Side-chain recognition between a helical minibinder and the flavin reductase RutF

The target was the NADH-FMN oxidoreductase RutF, a flavin reductase of the DIM6/NTAB family from Bacillota: MLDITALFKLSYGIYLITAHDGEKHAGCLVNTVFQITAEPVRVAVSVSKQNQTYDFIKAGGTIAVNVVDEQAASPLLGKFGYRTGREIDKFADTKCHQDVHGDMYIDEGVVSQFSCKVVKEVDMDTHVIFICDVVDSNNVCDGKPMTYAYYREVKKLQSSKYAPTYVNPAKH

The starting design was a 65-residue minibinder: SNEEIIQNMRDEVDDLRAEGDALFAQAQAIKDADGNDPDGQAEIKDLKDQGRPLFIDAALIADQI

Modelled complex:
């Protein structure tokens, strides 16, 4: 019998992904980036079709992945946690610059970043897995990358004593 | 059931976003009315500080469901 709470034991990073459509930029937080191969360097990025950034990836065919610093400021993470309708505010007051594809590399709150060219898409109904060649990269600082486990157990508790939790599997 | 767990996660995303939107709407109303006052600025910051974790949590849950 499938018990989906077993999947809650998966380990994730936290990433700021950005894309552009030739005119405008979008970006969001995901925890679903992993390396596939080393020669050539390839990564997978899973993105929900309901996320506005998905539309920009489809239009432009490229992704910049920013690996979030464990010490990233809450305002940075918070603005990229918004759904649609707030993307203009995300970049206007964010220190960033364009990568080789014109996608946004974030200058602060990240430890490394890499530029991806989408070469294959795997449609999984609610999500698409973008299979990418990594064509450029940069180490930003020596900080520790933020993990989802660290965010949930440390960063979230520091930000709010009353932060809600999603479903607690132990109570089911 | 797995279906109940997933539905609870969807409900949680909706609740987090709604609460965050309400907090940010309150901050915007203060900014529009009295955004240059030091007490207003402190309240705007406090409301946004409460809202940001809610949006972060919602985005990370939504990415998985």
């Amino acid at each position: 019998m499938l018990d989906i709470t077993a999947l809650f034991k998966l380990s994730y990073g936290i990433y700021l992904i950005t894309a552009h459509d030739g005119e405008k930029h979008a970006g969001c937080l995901v925890n679903t980036v992993f390396q596939i191969t080393a020669e050539p360097v390839r990564v997978a990025v899973s993105v929900s079709k309901q996320n506005q950034t998905y539309d920009f990836i489809k239009a432009g065919g490229t992704i910049a992945v920013n690996v979030v610093d464990e010490q990233a400021a809450s305002p940075l993470l918070g603005k990229f946690g918004y759904r649609t309708g707030r993307e203009i505010d995300k970049f206007a007051d964010t220190k960033c610059h364009q990568d080789v594809h014109g996608d946004m590399y974030i200058d602060e709150g990240v430890v490394s970043q890499f530029s991806c060219k989408v070469v294959k898409e795997v449609d999984m109904d609610t999500h698409v897995i973008f299979i990418c060649d990594v064509v450029d990269s940069n180490n930003v600082c020596d900080g520790k990358p933020m993990t989802y486990a660290y965010y949930r157990e440390v960063k979230k508790l520091q930000s709010s004593k009353y932060a809600p939790t999603y479903v607690n599997p132990a109570k089911h | 059931s797995n279906e109940e767990i997933i539905q609870n996660m969807r409900d949680e995303v909706d609740d987090l976003r709604a609460e965050g939107d309400a907090l940010f709407a309150q901050a915007q109303a203060i900014k529009d009315a009295d955004g240059n006052d030091p007490d207003g600025q402190a309240e705007i910051k406090d409301l946004k500080d409460q809202g940001r974790p809610l949006f972060i949590d919602a985005a990370l849950i939504a990415d998985q469901i």

The binder's second helix lay across target residues Ser74 to Tyr82, Leu29 to Thr32, and Tyr148 to Ser159. Its first helix met the target's Ile4, Phe8, Tyr82 and Arg83. All structures and binding effects described here were computed, and none was tested experimentally.

1. The edit p.Arg52Tyr replaced a second-helix arginine resting against target Ser74, Pro75 and Gly78. In the model it appeared to enhance binding, and it was carried forward. Tyrosine kept the same partners, while binder Ile56 gained contact with target Ser74. A flat ring probably covered these small residues better than a flexible, charged chain.

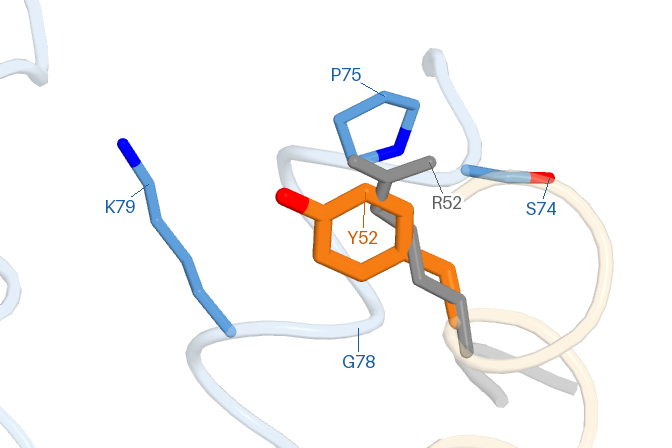
The p.Arg52Tyr edit beside target Ser74, Pro75, Gly78 and Lys79, with the old side chain gray, the new one orange and target residues blue. Throughout, dashed lines are the polar contacts of just the one model drawn; the discussion ignores those that don't recur across predictions.

2. The edit p.Asn8Asp changed a first-helix residue with no persistent target contact. Relative to the best design so far, it did essentially nothing to predicted binding and was not kept. Aspartate also found no lasting partner, which probably explained the indifference.

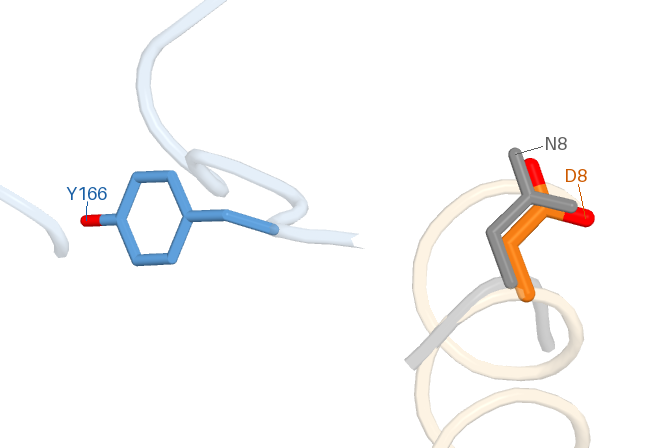
The p.Asn8Asp edit, shown with target Tyr166.

3. The edit p.Ile5Thr altered a first-helix residue touching target Ile4 and Phe8. Predicted binding stayed about level, and isoleucine was retained. Threonine reached both partners, suggesting that a smaller branched side chain sufficed.

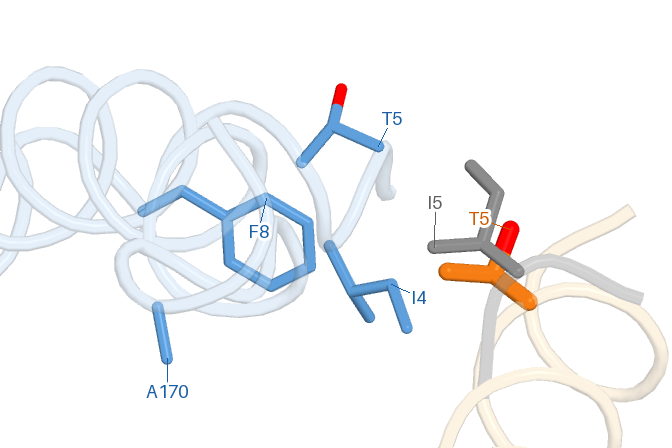
The p.Ile5Thr edit with target Ile4, Thr5, Phe8 and Ala170.

4. The edit p.Arg17Tyr replaced a first-helix arginine lying against the target's similarly charged Arg83. The modeled mutant appeared to bind better and became the best design so far. Tyrosine still touched Arg83 and hydrogen-bonded to the backbone of target Gly81. Binder Asp14 gained a salt bridge to target Arg83, and binder Phe55 reached target Gly78. Exchanging repulsion for attraction plausibly contributed.

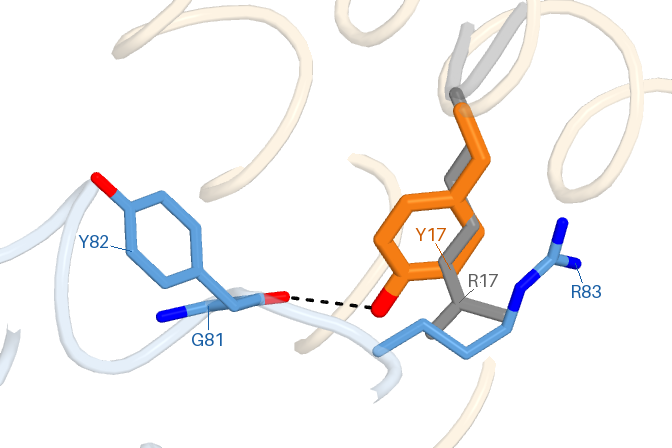
The p.Arg17Tyr edit with target Gly81, Tyr82 and Arg83.

5. The edit p.Asp57Ser removed a second-helix carboxylate that hydrogen-bonded to target Tyr151 and paired with target Lys155. It made little difference to predicted binding and was set aside. Serine lost the salt bridge but kept a bond to Tyr151, which also bonded to the backbone of binder Pro53. Either the salt bridge mattered little or the added bond compensated.

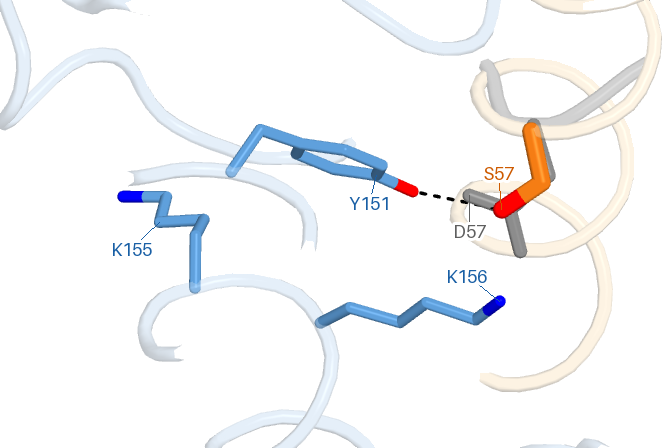
The p.Asp57Ser edit with target Tyr151, Lys155 and Lys156.

6. The edit p.Asp21Gln neutralized a first-helix residue salt-bridged to target Arg86. Predicted binding dropped, so aspartate stayed. Glutamine lay against target Tyr82, while binder Phe24 lost its contact with that ring. The new contact apparently could not repay the two losses.

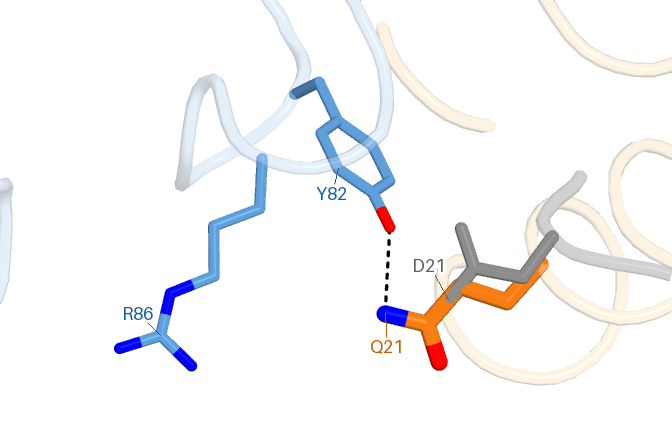
The p.Asp21Gln edit with target Tyr82 and Arg86.

7. The mutant p.Asp21Phe + p.Leu60Glu changed the partner of target Arg86 and a second-helix leucine nestled among target Ile14, Tyr148 and Tyr151. It appeared to impair modeled binding severely and was discarded. Phe21 touched target Tyr82, and Glu60 kept Tyr148 and paired with target Arg152. The binder shifted, losing several first-helix contacts. Placing a charge in a hydrophobic niche was probably costly, but the loss of Asp21 could also have contributed.

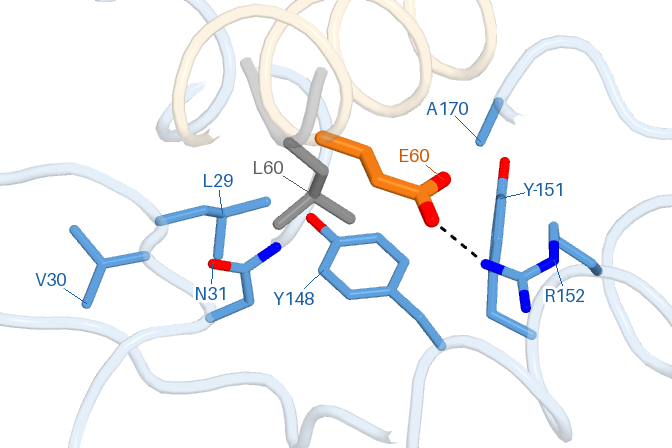
The p.Leu60Glu edit with nearby target residues including Leu29, Tyr148, Tyr151 and Arg152.

8. The mutant p.Asp49Glu + p.Tyr52Gln altered a second-helix aspartate that grazed target Pro75 and the tyrosine covering target Ser74, Pro75, Gly78 and Lys79. The pair reduced predicted binding and was not kept. Glu49 had no stable partner, Gln52 missed Lys79, and binder Phe55 and Ile56 lost contact with target Gly78 and Ser74, respectively. Poorer coverage was a plausible cause, though neither edit was isolated here.

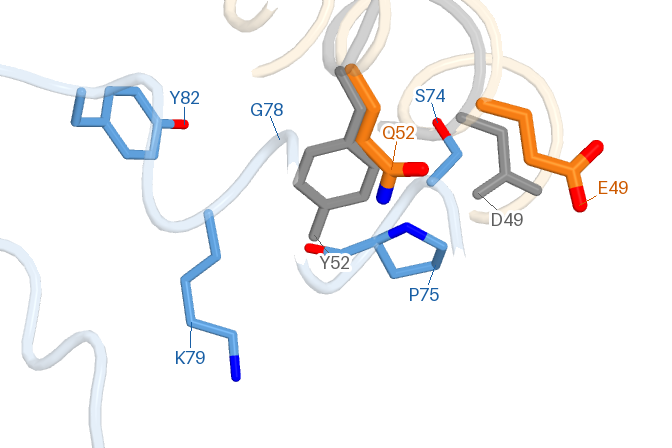
The p.Tyr52Gln + p.Asp49Glu edits with target Ser74, Pro75, Gly78, Lys79 and Tyr82.

9. The mutant p.Asp49Phe + p.Asp57Phe replaced the aspartate skimming target Pro75 and the one bonded to target Tyr151 and Lys155. Predicted binding fell sharply, and both aspartates were retained. Phe49 made no lasting contact, and Phe57 leaned on target Tyr151 and Arg152 without polar bonds. Since serine had been tolerated at 57, bulk or the missing hydrogen bond was a likelier problem than lost charge, although Phe49 might have shared the blame.

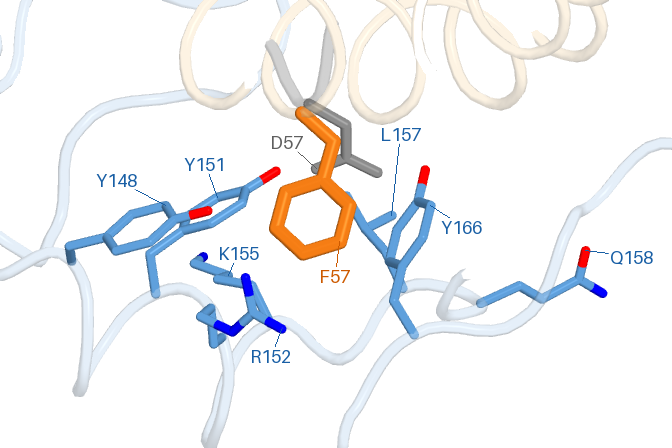
The p.Asp57Phe edit with nearby target residues including Tyr148, Tyr151, Arg152 and Lys155.

10. The edit p.Asp63Phe changed a second-helix residue that touched target Val30 and hydrogen-bonded to target Thr32, the backbone of target Asn31 and, through its own backbone, target His127. Modeled binding appeared weaker, and the edit was rejected. Only the Val30 contact survived, suggesting that a nonpolar ring could not substitute for this polar network.

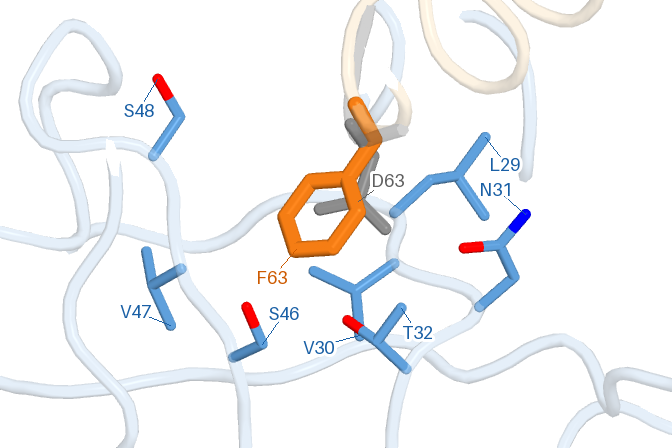
The p.Asp63Phe edit with nearby target residues including Val30, Asn31, Thr32 and Ser46.

11. The mutant p.Ala59Gly + p.Leu60Met altered adjacent second-helix residues, the alanine against target Leu29 and Gly81 and the leucine against target Ile14, Tyr148 and Tyr151. It greatly reduced predicted binding and was dropped. Gly59 scarcely reached Gly81, while Met60 kept Tyr148 but exchanged its other partners for target Leu29, Val30 and Asn31. Several first-helix contacts vanished. Glycine's poor helix propensity, methionine's different shape, or both might have been responsible.

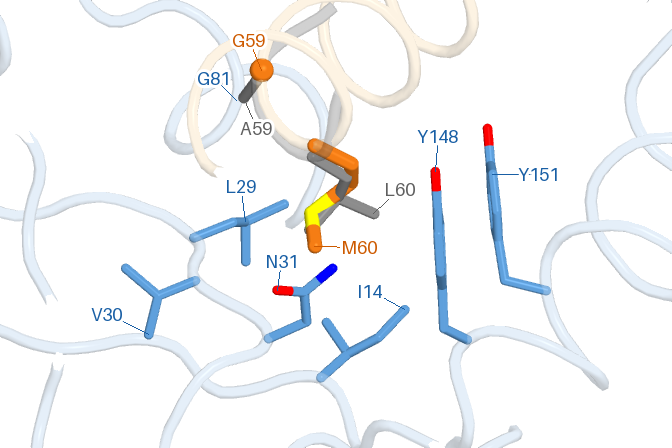
The p.Leu60Met + p.Ala59Gly edits with target Ile14, Leu29, Val30, Asn31, Gly81, Tyr148 and Tyr151.

12. The mutant p.Ile56Thr + p.Asp57Glu changed a second-helix isoleucine touching target Leu29, Ser74, Leu77, Gly78 and Tyr151, and the aspartate bonded to target Tyr151 and Lys155. Predicted binding rose, and both edits were carried forward. Thr56 kept Leu77 and Tyr151 and hydrogen-bonded to the Gly78 backbone. Glu57 bonded to Tyr151 through both side chain and backbone and paired with target Lys156. The added hydrogen bonds probably helped, but neither edit could be credited alone.

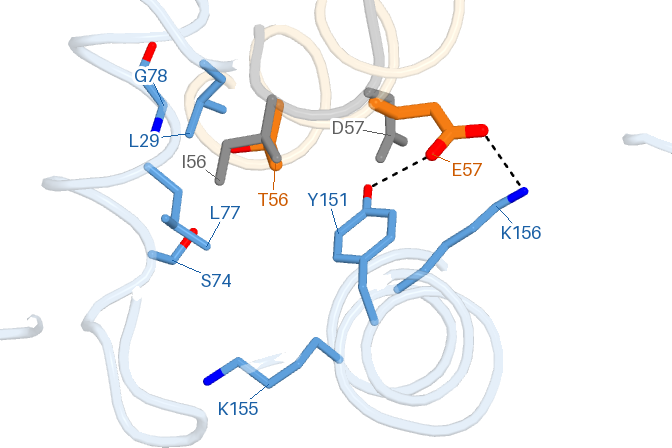
The p.Ile56Thr + p.Asp57Glu edits with nearby target residues including Leu77, Gly78, Tyr151, Lys155 and Lys156.

13. The edit p.Ala59Tyr enlarged a residue that sat against target Gly81. In the model it appeared to impair binding greatly, so alanine stayed. Tyrosine touched Gly81 and target Leu29 and hydrogen-bonded to the latter's backbone, but binder Asp63 lost target Val30 and His127. The ring probably crowded a tight space and disturbed the next helical turn.

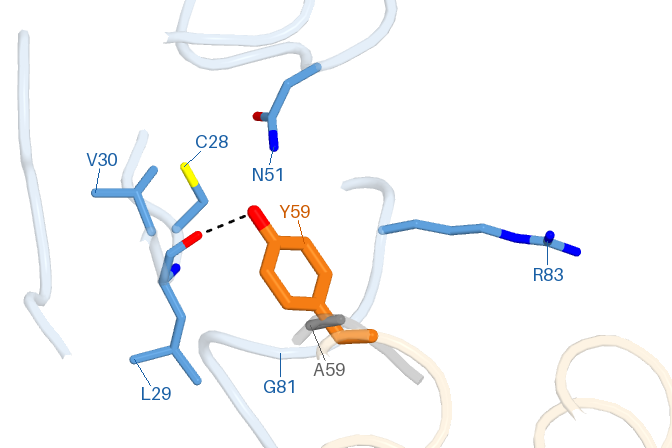
The p.Ala59Tyr edit with nearby target residues including Leu29, Val30, Gly81 and Arg83.

14. The mutant p.Leu23Trp + p.Tyr52Val replaced a first-helix leucine lacking a regular partner and the tyrosine over target Pro75, Gly78 and Lys79. It lowered predicted binding and was not kept. Trp23 reached target Tyr166 and Pro169, but Val52 touched only Pro75, and the side-chain bond from binder Glu57 to target Tyr151 disappeared. New contacts with the target's tail apparently did not offset the losses.

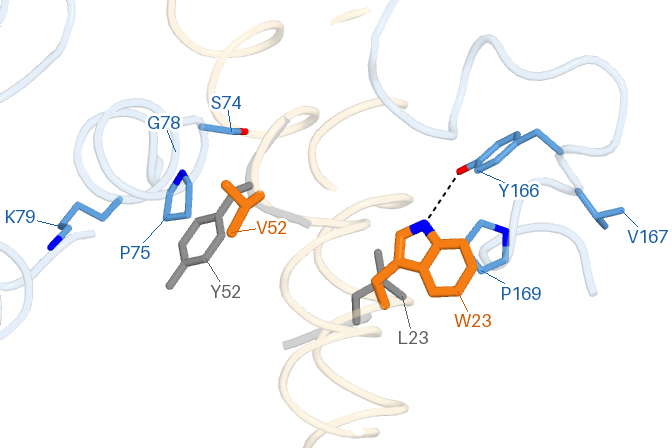
The p.Tyr52Val + p.Leu23Trp edits with nearby target residues including Pro75, Gly78, Lys79, Tyr166 and Pro169.

15. The edit p.Tyr52Gln, now made alone, removed the ring spanning target Pro75, Gly78 and Lys79. Predicted binding fell steeply, and tyrosine was retained. Glutamine still met Pro75 and Gly78 but not Lys79. This isolated edit pointed to the value of a broad aromatic face, although the modest contact change did not fully explain so large a fall.

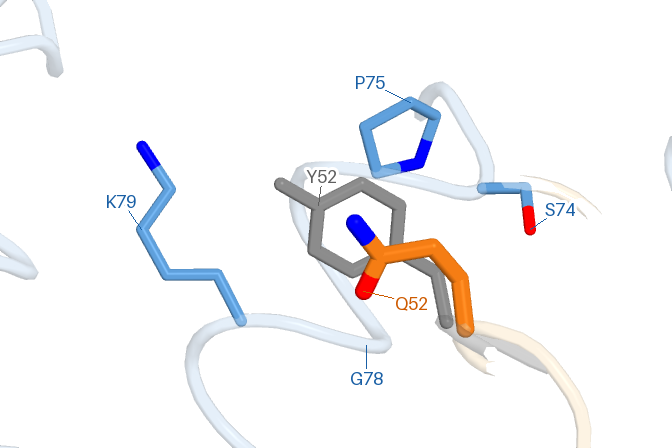
The p.Tyr52Gln edit with target Ser74, Pro75, Gly78 and Lys79.

16. The mutant p.Tyr52Asn + p.Pro53Tyr changed the same tyrosine and the neighboring proline, which touched target Ser159. Modeled binding appeared weaker, and the pair was discarded. Asn52 hydrogen-bonded to target Ser74 but missed Pro75 and Lys79. Tyr53 spread across target Ser74, Tyr151, Lys155 and Ser159, while binder Glu57 lost its hydrogen bonds to Tyr151. A ring at 53 seemingly could not replace one at 52 and might have brought costs of its own.

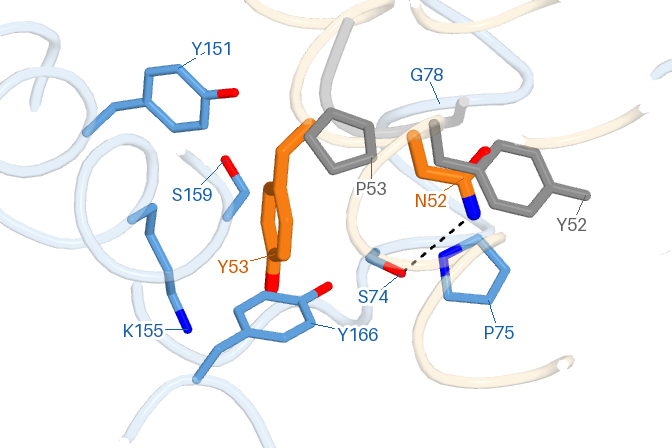
The p.Pro53Tyr + p.Tyr52Asn edits with nearby target residues including Ser74, Pro75, Gly78, Tyr151, Lys155 and Ser159.

17. The edit p.Asn2Arg replaced a first-helix residue hydrogen-bonded to the backbone of target Leu2 and Ile4. It had almost no effect on predicted binding and was not adopted. Arginine lay against both residues without those bonds, suggesting that they were dispensable or were offset by contacts gained elsewhere.

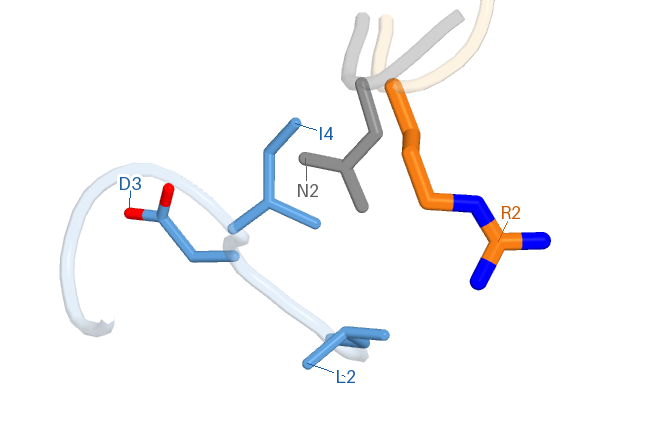
The p.Asn2Arg edit with target Leu2, Asp3 and Ile4.

18. The edit p.Pro53Ser replaced the second-helix proline beside target Ser159. Predicted binding declined, and proline stayed. Serine left Ser159 and hydrogen-bonded to target Ser74. That bond was apparently worth less than proline's nonpolar contact or its restraint of the backbone.

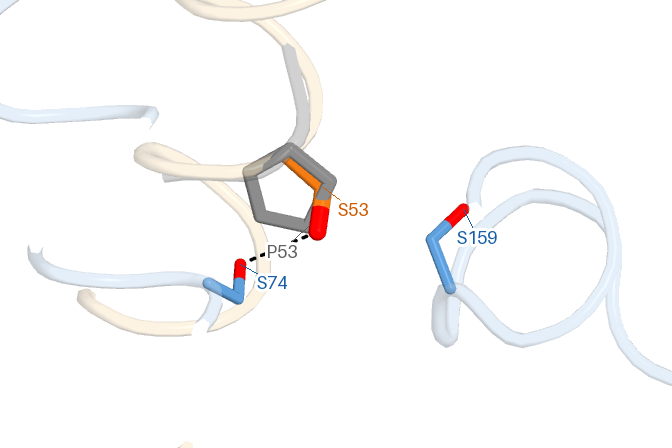
The p.Pro53Ser edit with target Ser74 and Ser159.

The best design overall was mutant 12, carrying p.Arg17Tyr + p.Arg52Tyr + p.Ile56Thr + p.Asp57Glu. It had a confidently modeled interface and was predicted to bind far better than the starting design.

Its sequence was: SNEEIIQNMRDEVDDLYAEGDALFAQAQAIKDADGNDPDGQAEIKDLKDQGYPLFTEAALIADQI

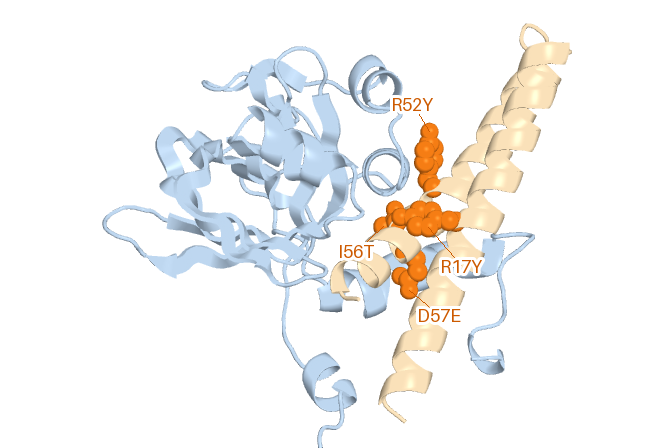
The final complex, with the target pale blue, the binder pale orange and side chains differing from the start as orange spheres.

The predictions favored an interface centered on the binder's second helix: tyrosine at 52 over target Pro75, Gly78 and Lys79, proline at 53, a small alanine at 59 against target Gly81, and aspartate at 63 for hydrogen bonds to target Asn31 and Thr32. Thr56 and Glu57 were favored as a pair, bonding to target Gly78, Tyr151 and Lys156. Leucine appeared suited to position 60, among target Ile14, Tyr148 and Tyr151, though it was only ever replaced alongside another edit. On the first helix, the predictions favored tyrosine at 17, with Asp14 pairing with target Arg83, and aspartate at 21 near target Arg86. Binder positions 2, 5 and 8 tolerated the edits tried.

The predictions argued against a positive charge facing target Arg83, a smaller nonaromatic residue at 52, bulk at 59, and nonpolar rings in place of hydrogen-bonding groups at 63 and possibly 57. New contacts tended not to pay when they came at the expense of established ones.